# Reading an antibody interface on an HPr family phosphocarrier protein, one mutation at a time

The target is the HPr family phosphocarrier protein from Planctomycetales bacterium. HPr proteins are best known as small carriers that pass phosphate along in bacterial sugar uptake. The binder is an antibody Fv, with heavy and light variable domains VH and VL.

Target sequence: MASKSGSRIVTVTNPEGLHLRPANALASLAKDFSSAVQVSHRGETVDGKSIMSLATLGAGQGVRLTIFATGEDAEEALDAIEALFADGFGENHDQTQETNQTQVGNDP

Starting binder, VH then VL: VH: EVQLVESGPALVKPTQTLTLTCSFSGFSLSTDIIIISWIRQPPGKALEWLALIVDVGDFRYITYSSSLKTRLTISKDTSKSQVVLTMTNMDPVDTATYYCARVEIDDDEVSMGFALWGRGTLVTVSS VL: QPVLTQPPSASGTPGQRVTISCSGSSSDTRIGNVSWYQQVPGTAPKLLIYGNDKRPSGVPDRFSGSKSATSASLAISGLQSEDEADYYCAAPIPDSPDFTVFGGGTKLTVL

Residues are numbered sequentially along each chain, not by an antibody scheme. Every structure and every effect on binding described here is a model's reasonable guess, not a laboratory measurement.

## The site

The starting VH covers a greasy patch on the target. I35, L52 and V54 lie against L20, while I33 and I105 meet M52. Around this patch the chemistry turns polar: VH Y61 hydrogen-bonds to H19, VH D107 to S50, and VL N33 to S28. The VL loop from P92 to D98 borders R21 and D94, partly through backbone hydrogen bonds.

Each round changes one or two residues of the current lead, and a mutation is carried forward only if predicted binding improves.

## Round 1: VH D107K / VL D95S

The VH D107K / VL D95S variant's predicted grip on the target is much looser than before, so the start remains the current lead. D107 hydrogen-bonds to S50 and to the backbone of I51; VL D95 only grazes D94. The model finds no reliable placement for either new side chain. Lysine reverses the charge at 107 and probably cannot replace aspartate's contacts, though the pair is not separated here.

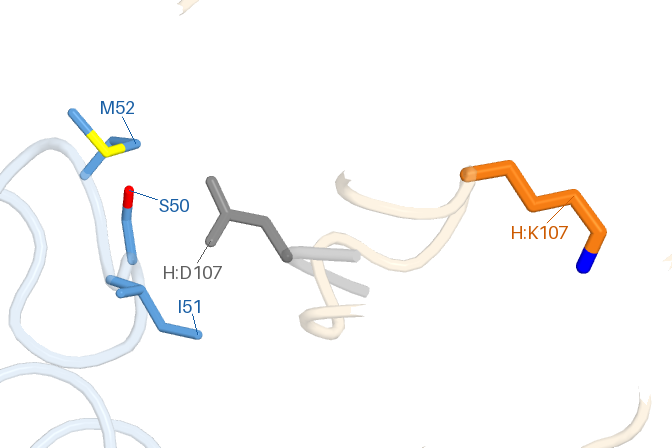
VH D107K laid onto the earlier design's pose, near target S50, I51 and M52; the old side chain is gray, the new one orange and target residues blue. In every panel, a dashed line is a polar contact in that particular model; the text follows the consensus of the predictions, so the two can differ.

## Round 2: VH E104L

After VH E104L, the predicted affinity for the target is lower, and the current lead is unchanged. E104 has no steady contact with the target, and L104 cannot be placed with confidence. The contacts therefore do not explain this result.

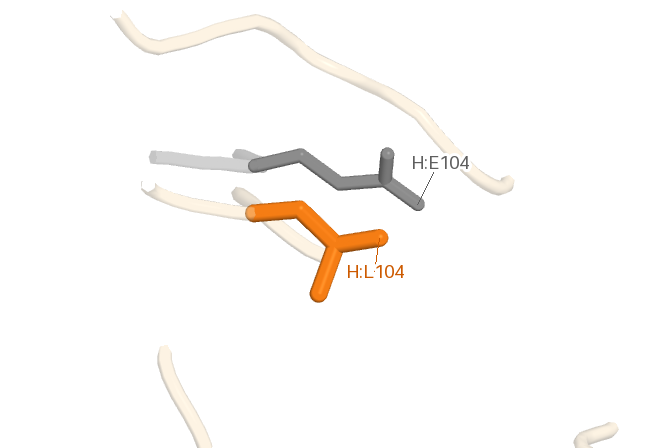
VH E104L, with no target residue close enough to be drawn.

## Round 3: VH Y61V

Here's the takeaway for VH Y61V: predicted binding deteriorates, and the mutation is dropped. Y61 lies against H19 of the target and hydrogen-bonds to it. Valine has neither a hydroxyl nor an aromatic ring, so it likely gives up both kinds of contact. Its own position is uncertain in the model.

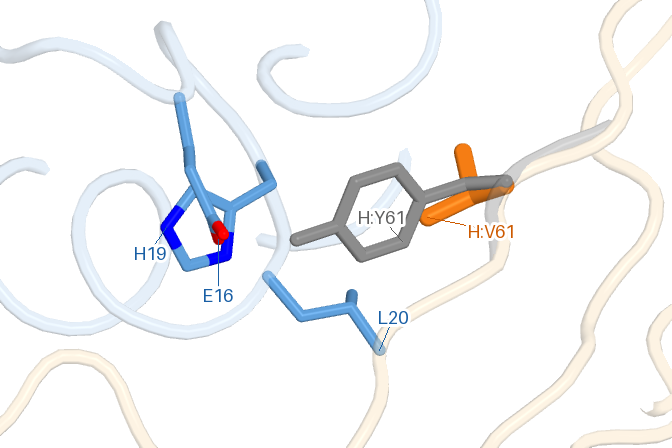
VH Y61V laid onto the earlier design's pose, near target E16, H19 and L20.

## Round 4: VH I105D

If I105D is introduced into VH, binding to the target is predicted to weaken, so the current lead stays. I105 sits against I51 and M52, two greasy target residues. Aspartate brings a negative charge to that spot, which probably suits it poorly. No dependable contact is modelled for D105.

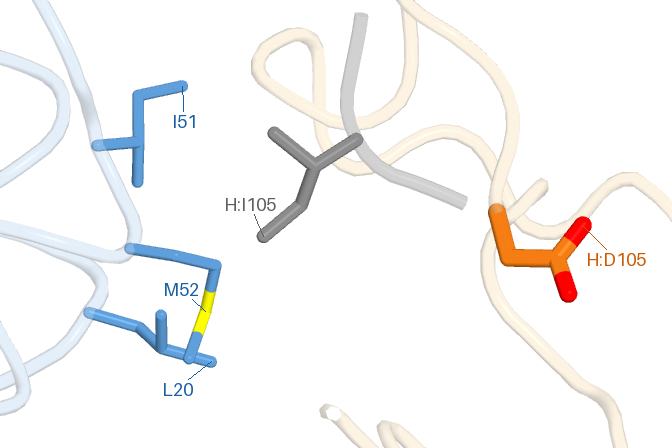
VH I105D laid onto the earlier design's pose, near target L20, I51 and M52.

## Round 5: VH I35F

If VH I35F is introduced, the predicted verdict for binding is impairment, and I35 is kept. This isoleucine rests on L20 of the target. Phenylalanine is also greasy, so polarity is not the issue; its larger size may be, but the model offers no firm placement to confirm that.

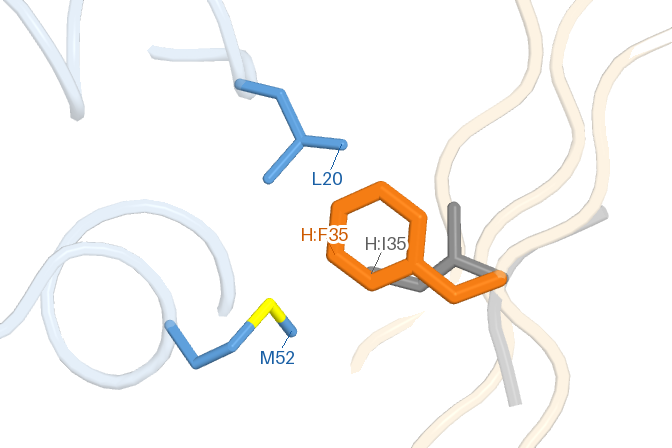
VH I35F laid onto the earlier design's pose, near target L20 and M52.

## Round 6: VL P94Q / VL P97F

The VL P94Q / P97F variant's grip on the target is predicted to be looser than before, and neither mutation is kept. P97 lies against D94 of the target, while P94 makes only marginal contact with R21, G90, H93 and D94. Both replacements are larger than proline and may crowd this loop. Neither is placed reliably, and the round cannot say which matters more.

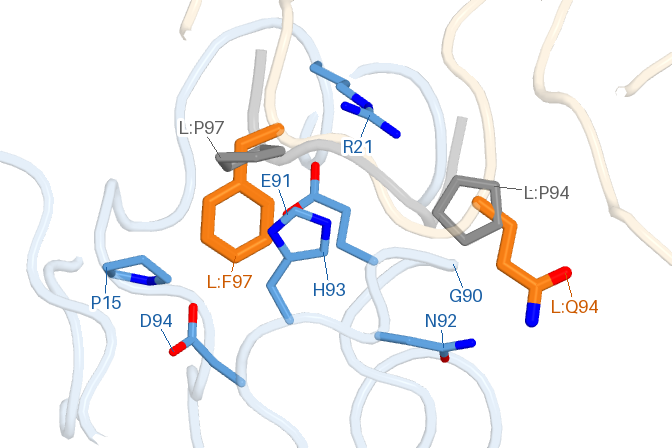
VL P94Q and P97F, near target residues including R21, G90, E91 and D94.

## Round 7: VH I33L / VL P92R

After VH I33L / VL P92R, the predicted affinity for the target is lower, so the current lead stands. I33 touches M52, and leucine is a close chemical match for it. P92 rests on R21, where a second arginine would place like charges near each other. That repulsion is a plausible cause, but the mutations are not tested apart and their new contacts are unclear.

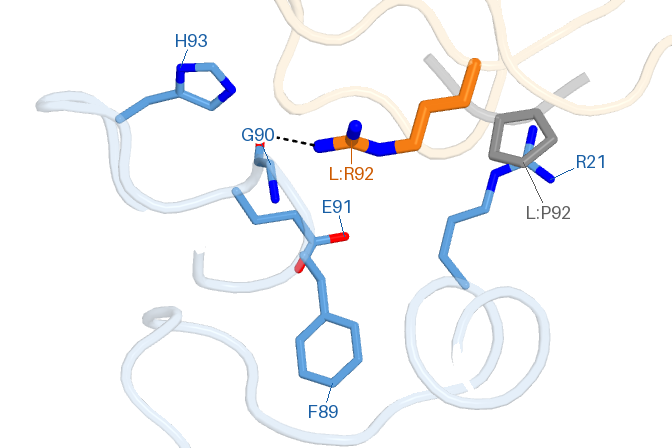
VL P92R, near target R21, F89, G90, E91 and H93.

## Round 8: VH V54F / VL I93S

Here's the takeaway for VH V54F / VL I93S: predicted binding improves, and the pair becomes the current lead. F54 still covers L20, as V54 did, but with a larger aromatic surface, which may help. S93 keeps the hydrogen bond that I93 made to R21 through its backbone. The binder also settles slightly differently, losing the Y61 hydrogen bond to H19 and the contact of VL P92 with R21. Credit cannot be divided between the two mutations.

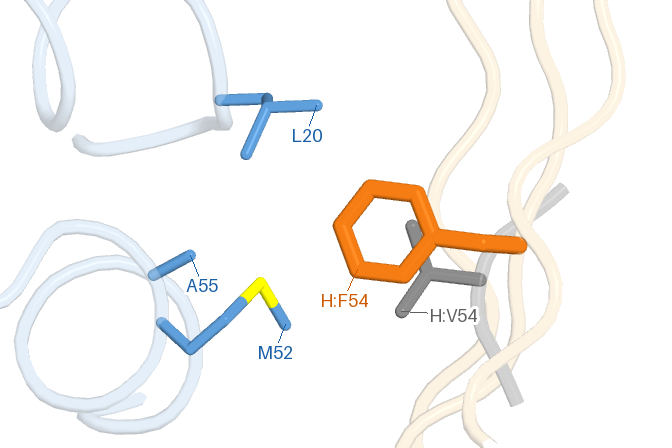
VH V54F, near target L20, M52 and A55.

## Round 9: VH F54Y / VH I105P

If F54Y / I105P is introduced into VH, binding to the target is predicted to weaken greatly, and the current lead holds. F54 covers L20, and tyrosine would add a polar hydroxyl there. I105 lies against I51 and M52, and proline is smaller and more rigid. Either change could plausibly hurt; the model places neither with confidence.

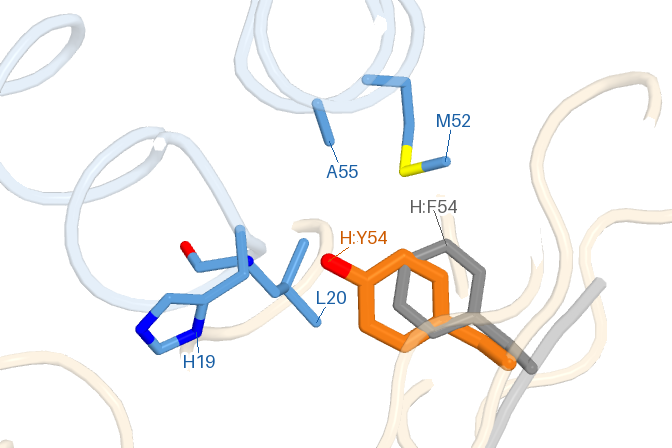
VH F54Y laid onto the earlier design's pose, near target H19, L20, M52 and A55.

## Round 10: VH D107S / VL F99L

If VH D107S / VL F99L is introduced, the predicted verdict for binding is severe impairment, and both original residues stay. D107 still bonds to S50 and the I51 backbone in the current lead, and F99 lies against L20. Serine is polar but shorter and uncharged; leucine is greasy but not aromatic. Either loss may contribute, and no reliable new contacts emerge.

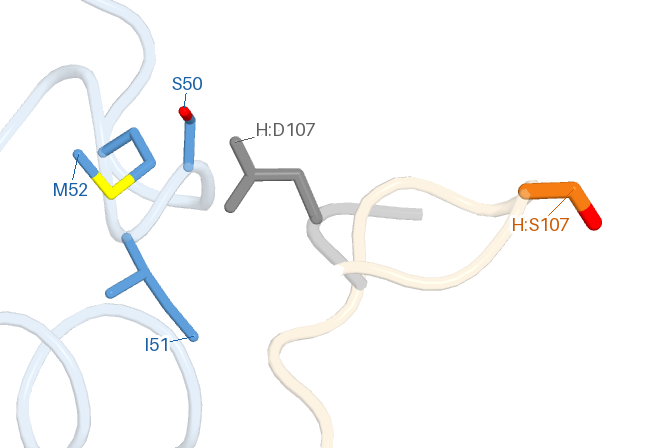
VH D107S laid onto the earlier design's pose, near target S50, I51 and M52.

## Round 11: VH V110T

The VH V110T variant's predicted grip on the target is looser than before, so V110 remains. In this lead, V110 touches A27, S28, K31 and I51. Threonine is about the same size but more polar, which may suit the greasy part of that surface less well. Its placement is uncertain.

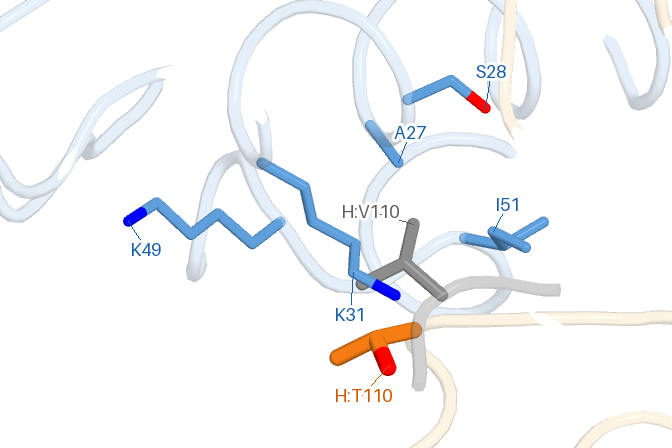
VH V110T, near target A27, S28, K31, K49 and I51.

## Round 12: VH D107E / VL P94I

After VH D107E / VL P94I, the predicted affinity for the target is much lower, and the current lead is unchanged. Glutamate keeps the negative charge of D107 but is longer, so charge alone may not be enough to hold S50 and I51. P94 has only a fleeting contact with R21. With two mutations and no trustworthy placement, the cause stays open.

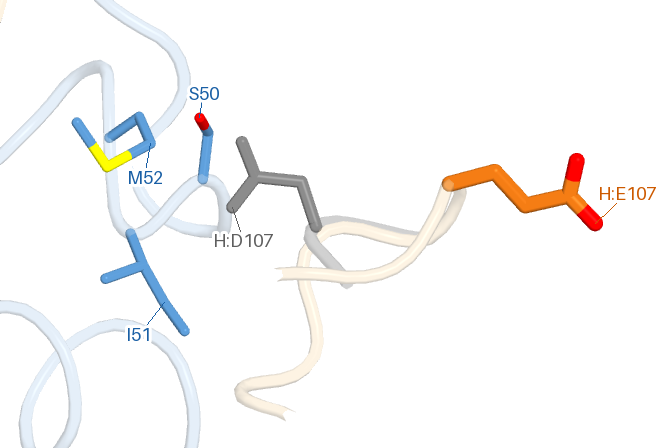
VH D107E laid onto the earlier design's pose, near target S50, I51 and M52.

## Round 13: VH D107F

Here's the takeaway for VH D107F: predicted binding deteriorates sharply, and D107 is retained. This time the position is tested alone. Phenylalanine's side chain cannot make the hydrogen bonds that D107 makes to S50 and the I51 backbone, a likely reason for the loss. The model does not settle where F107 goes.

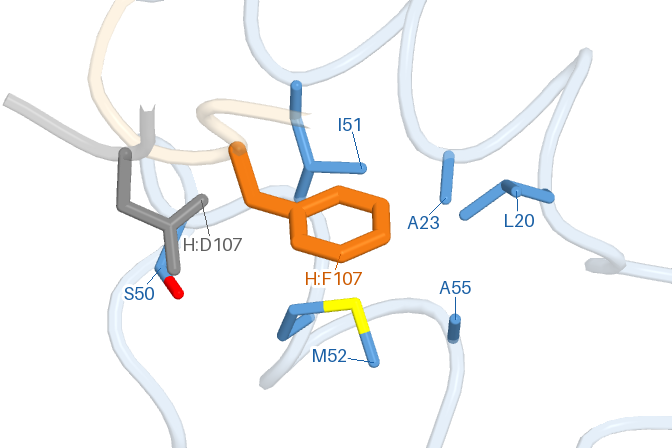
VH D107F laid onto the earlier design's pose, near target residues including S50, I51 and M52.

## Round 14: VL G32L / VL P94L

If G32L / P94L is introduced into VL, binding to the target is predicted to improve greatly, and the pair joins the current lead. G32 has no steady target contact; L32 reaches S28, L29 and D32. P94 only brushes R21, whereas L94 lies against A25. The added greasy surface probably helps, but the two leucines are not tested separately. The binder also shifts: F54 now reaches M52 and Y61 reaches L20, while V110 loses S28 and I51.

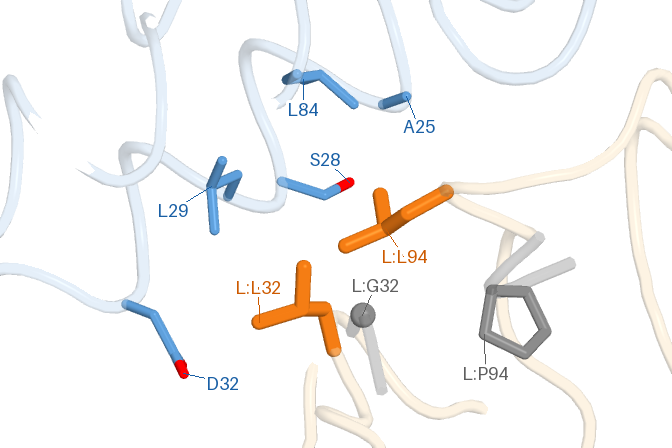
VL G32L and P94L, with the old binder laid onto the new pose, near target A25, S28, L29, D32 and L84.

## Round 15: VH S111T / VL F99Q

If VH S111T / VL F99Q is introduced, the predicted verdict for binding is severe impairment, so neither is kept. F99 now lies against L20, R21 and N24, and S111 just grazes I51. Glutamine is polar and lacks an aromatic ring, a plausible loss beside L20, though S111T may also contribute. Neither replacement is placed reliably.

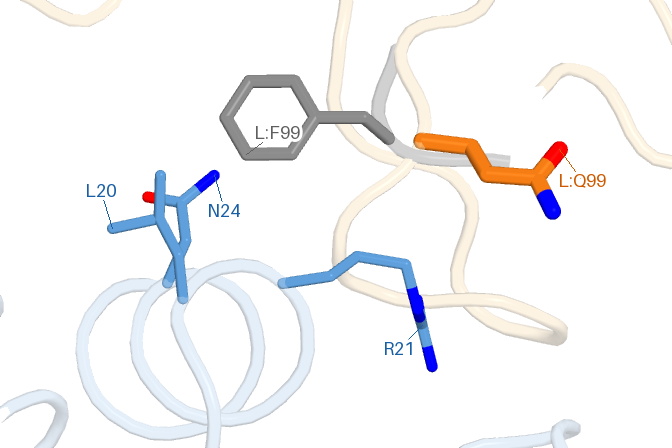
VL F99Q laid onto the earlier design's pose, near target L20, R21 and N24.

## Round 16: VH V110T

The VH V110T variant's predicted grip on the target is tighter than before, and T110 enters the lead. This is the mutation of round 11 in a changed setting: V110 now touches only K31. T110 hydrogen-bonds to K31 and also contacts K49, so its polarity probably fits better here. Nearby, VH E109 gains a backbone-to-backbone hydrogen bond with I51 and a contact with M52. One blemish is VL K54, now close to the like-charged K31.

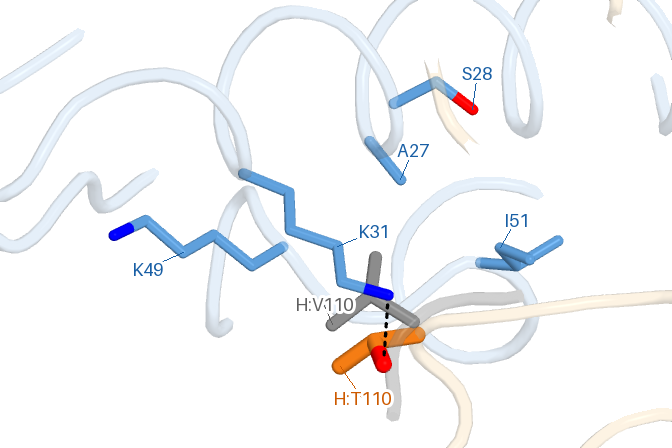
VH V110T, near target A27, S28, K31, K49 and I51.

## The final design

The last lead is the overall best, predicted to bind far better than the start. It carries VH V54F / V110T and VL G32L / I93S / P94L.

Final binder, VH then VL: VH: EVQLVESGPALVKPTQTLTLTCSFSGFSLSTDIIIISWIRQPPGKALEWLALIFDVGDFRYITYSSSLKTRLTISKDTSKSQVVLTMTNMDPVDTATYYCARVEIDDDETSMGFALWGRGTLVTVSS VL: QPVLTQPPSASGTPGQRVTISCSGSSSDTRILNVSWYQQVPGTAPKLLIYGNDKRPSGVPDRFSGSKSATSASLAISGLQSEDEADYYCAAPSLDSPDFTVFGGGTKLTVL

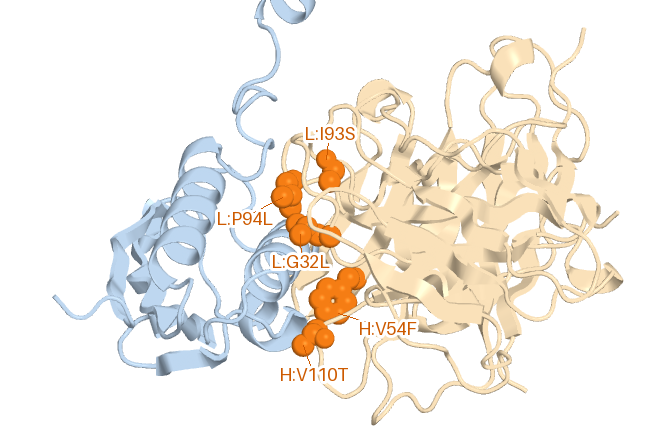
The whole final complex, with the target pale blue, the binder pale orange and the side chains that differ from the start as orange spheres.

## What this target wants from a binder

The predictions favor a greasy core over L20, I51 and M52. VH I33, L52, F54, I105 and M112 supply it, and VL F99 adds an aromatic ring beside L20. Both replacements of F99 fare badly, though each has a partner mutation. At VH 105, a charge is predicted to hurt on its own. VL L32 and L94 extend the greasy contact to L29 and A25, with their credit shared.

Polar side chains belong at the rim. VH T110 suits K31 only once the binder has shifted, so the same mutation deserves another look when its surroundings change. VH Y61 is best left aromatic beside H19. All four replacements of VH D107 are predicted to hurt badly, one of them alone, but none is tried in the later leads, and in the final model E109 is the residue holding S50.

Charge should complement the target. VL R30 and K67 pair with D32, and VH K69 with D94. Added positive charge near R21 or K31 is best avoided, a caution that rests on general chemistry more than on any isolated test. R21 is instead met by backbone hydrogen bonds from VL S93, S96 and D98, so that loop's shape probably matters as much as its side chains.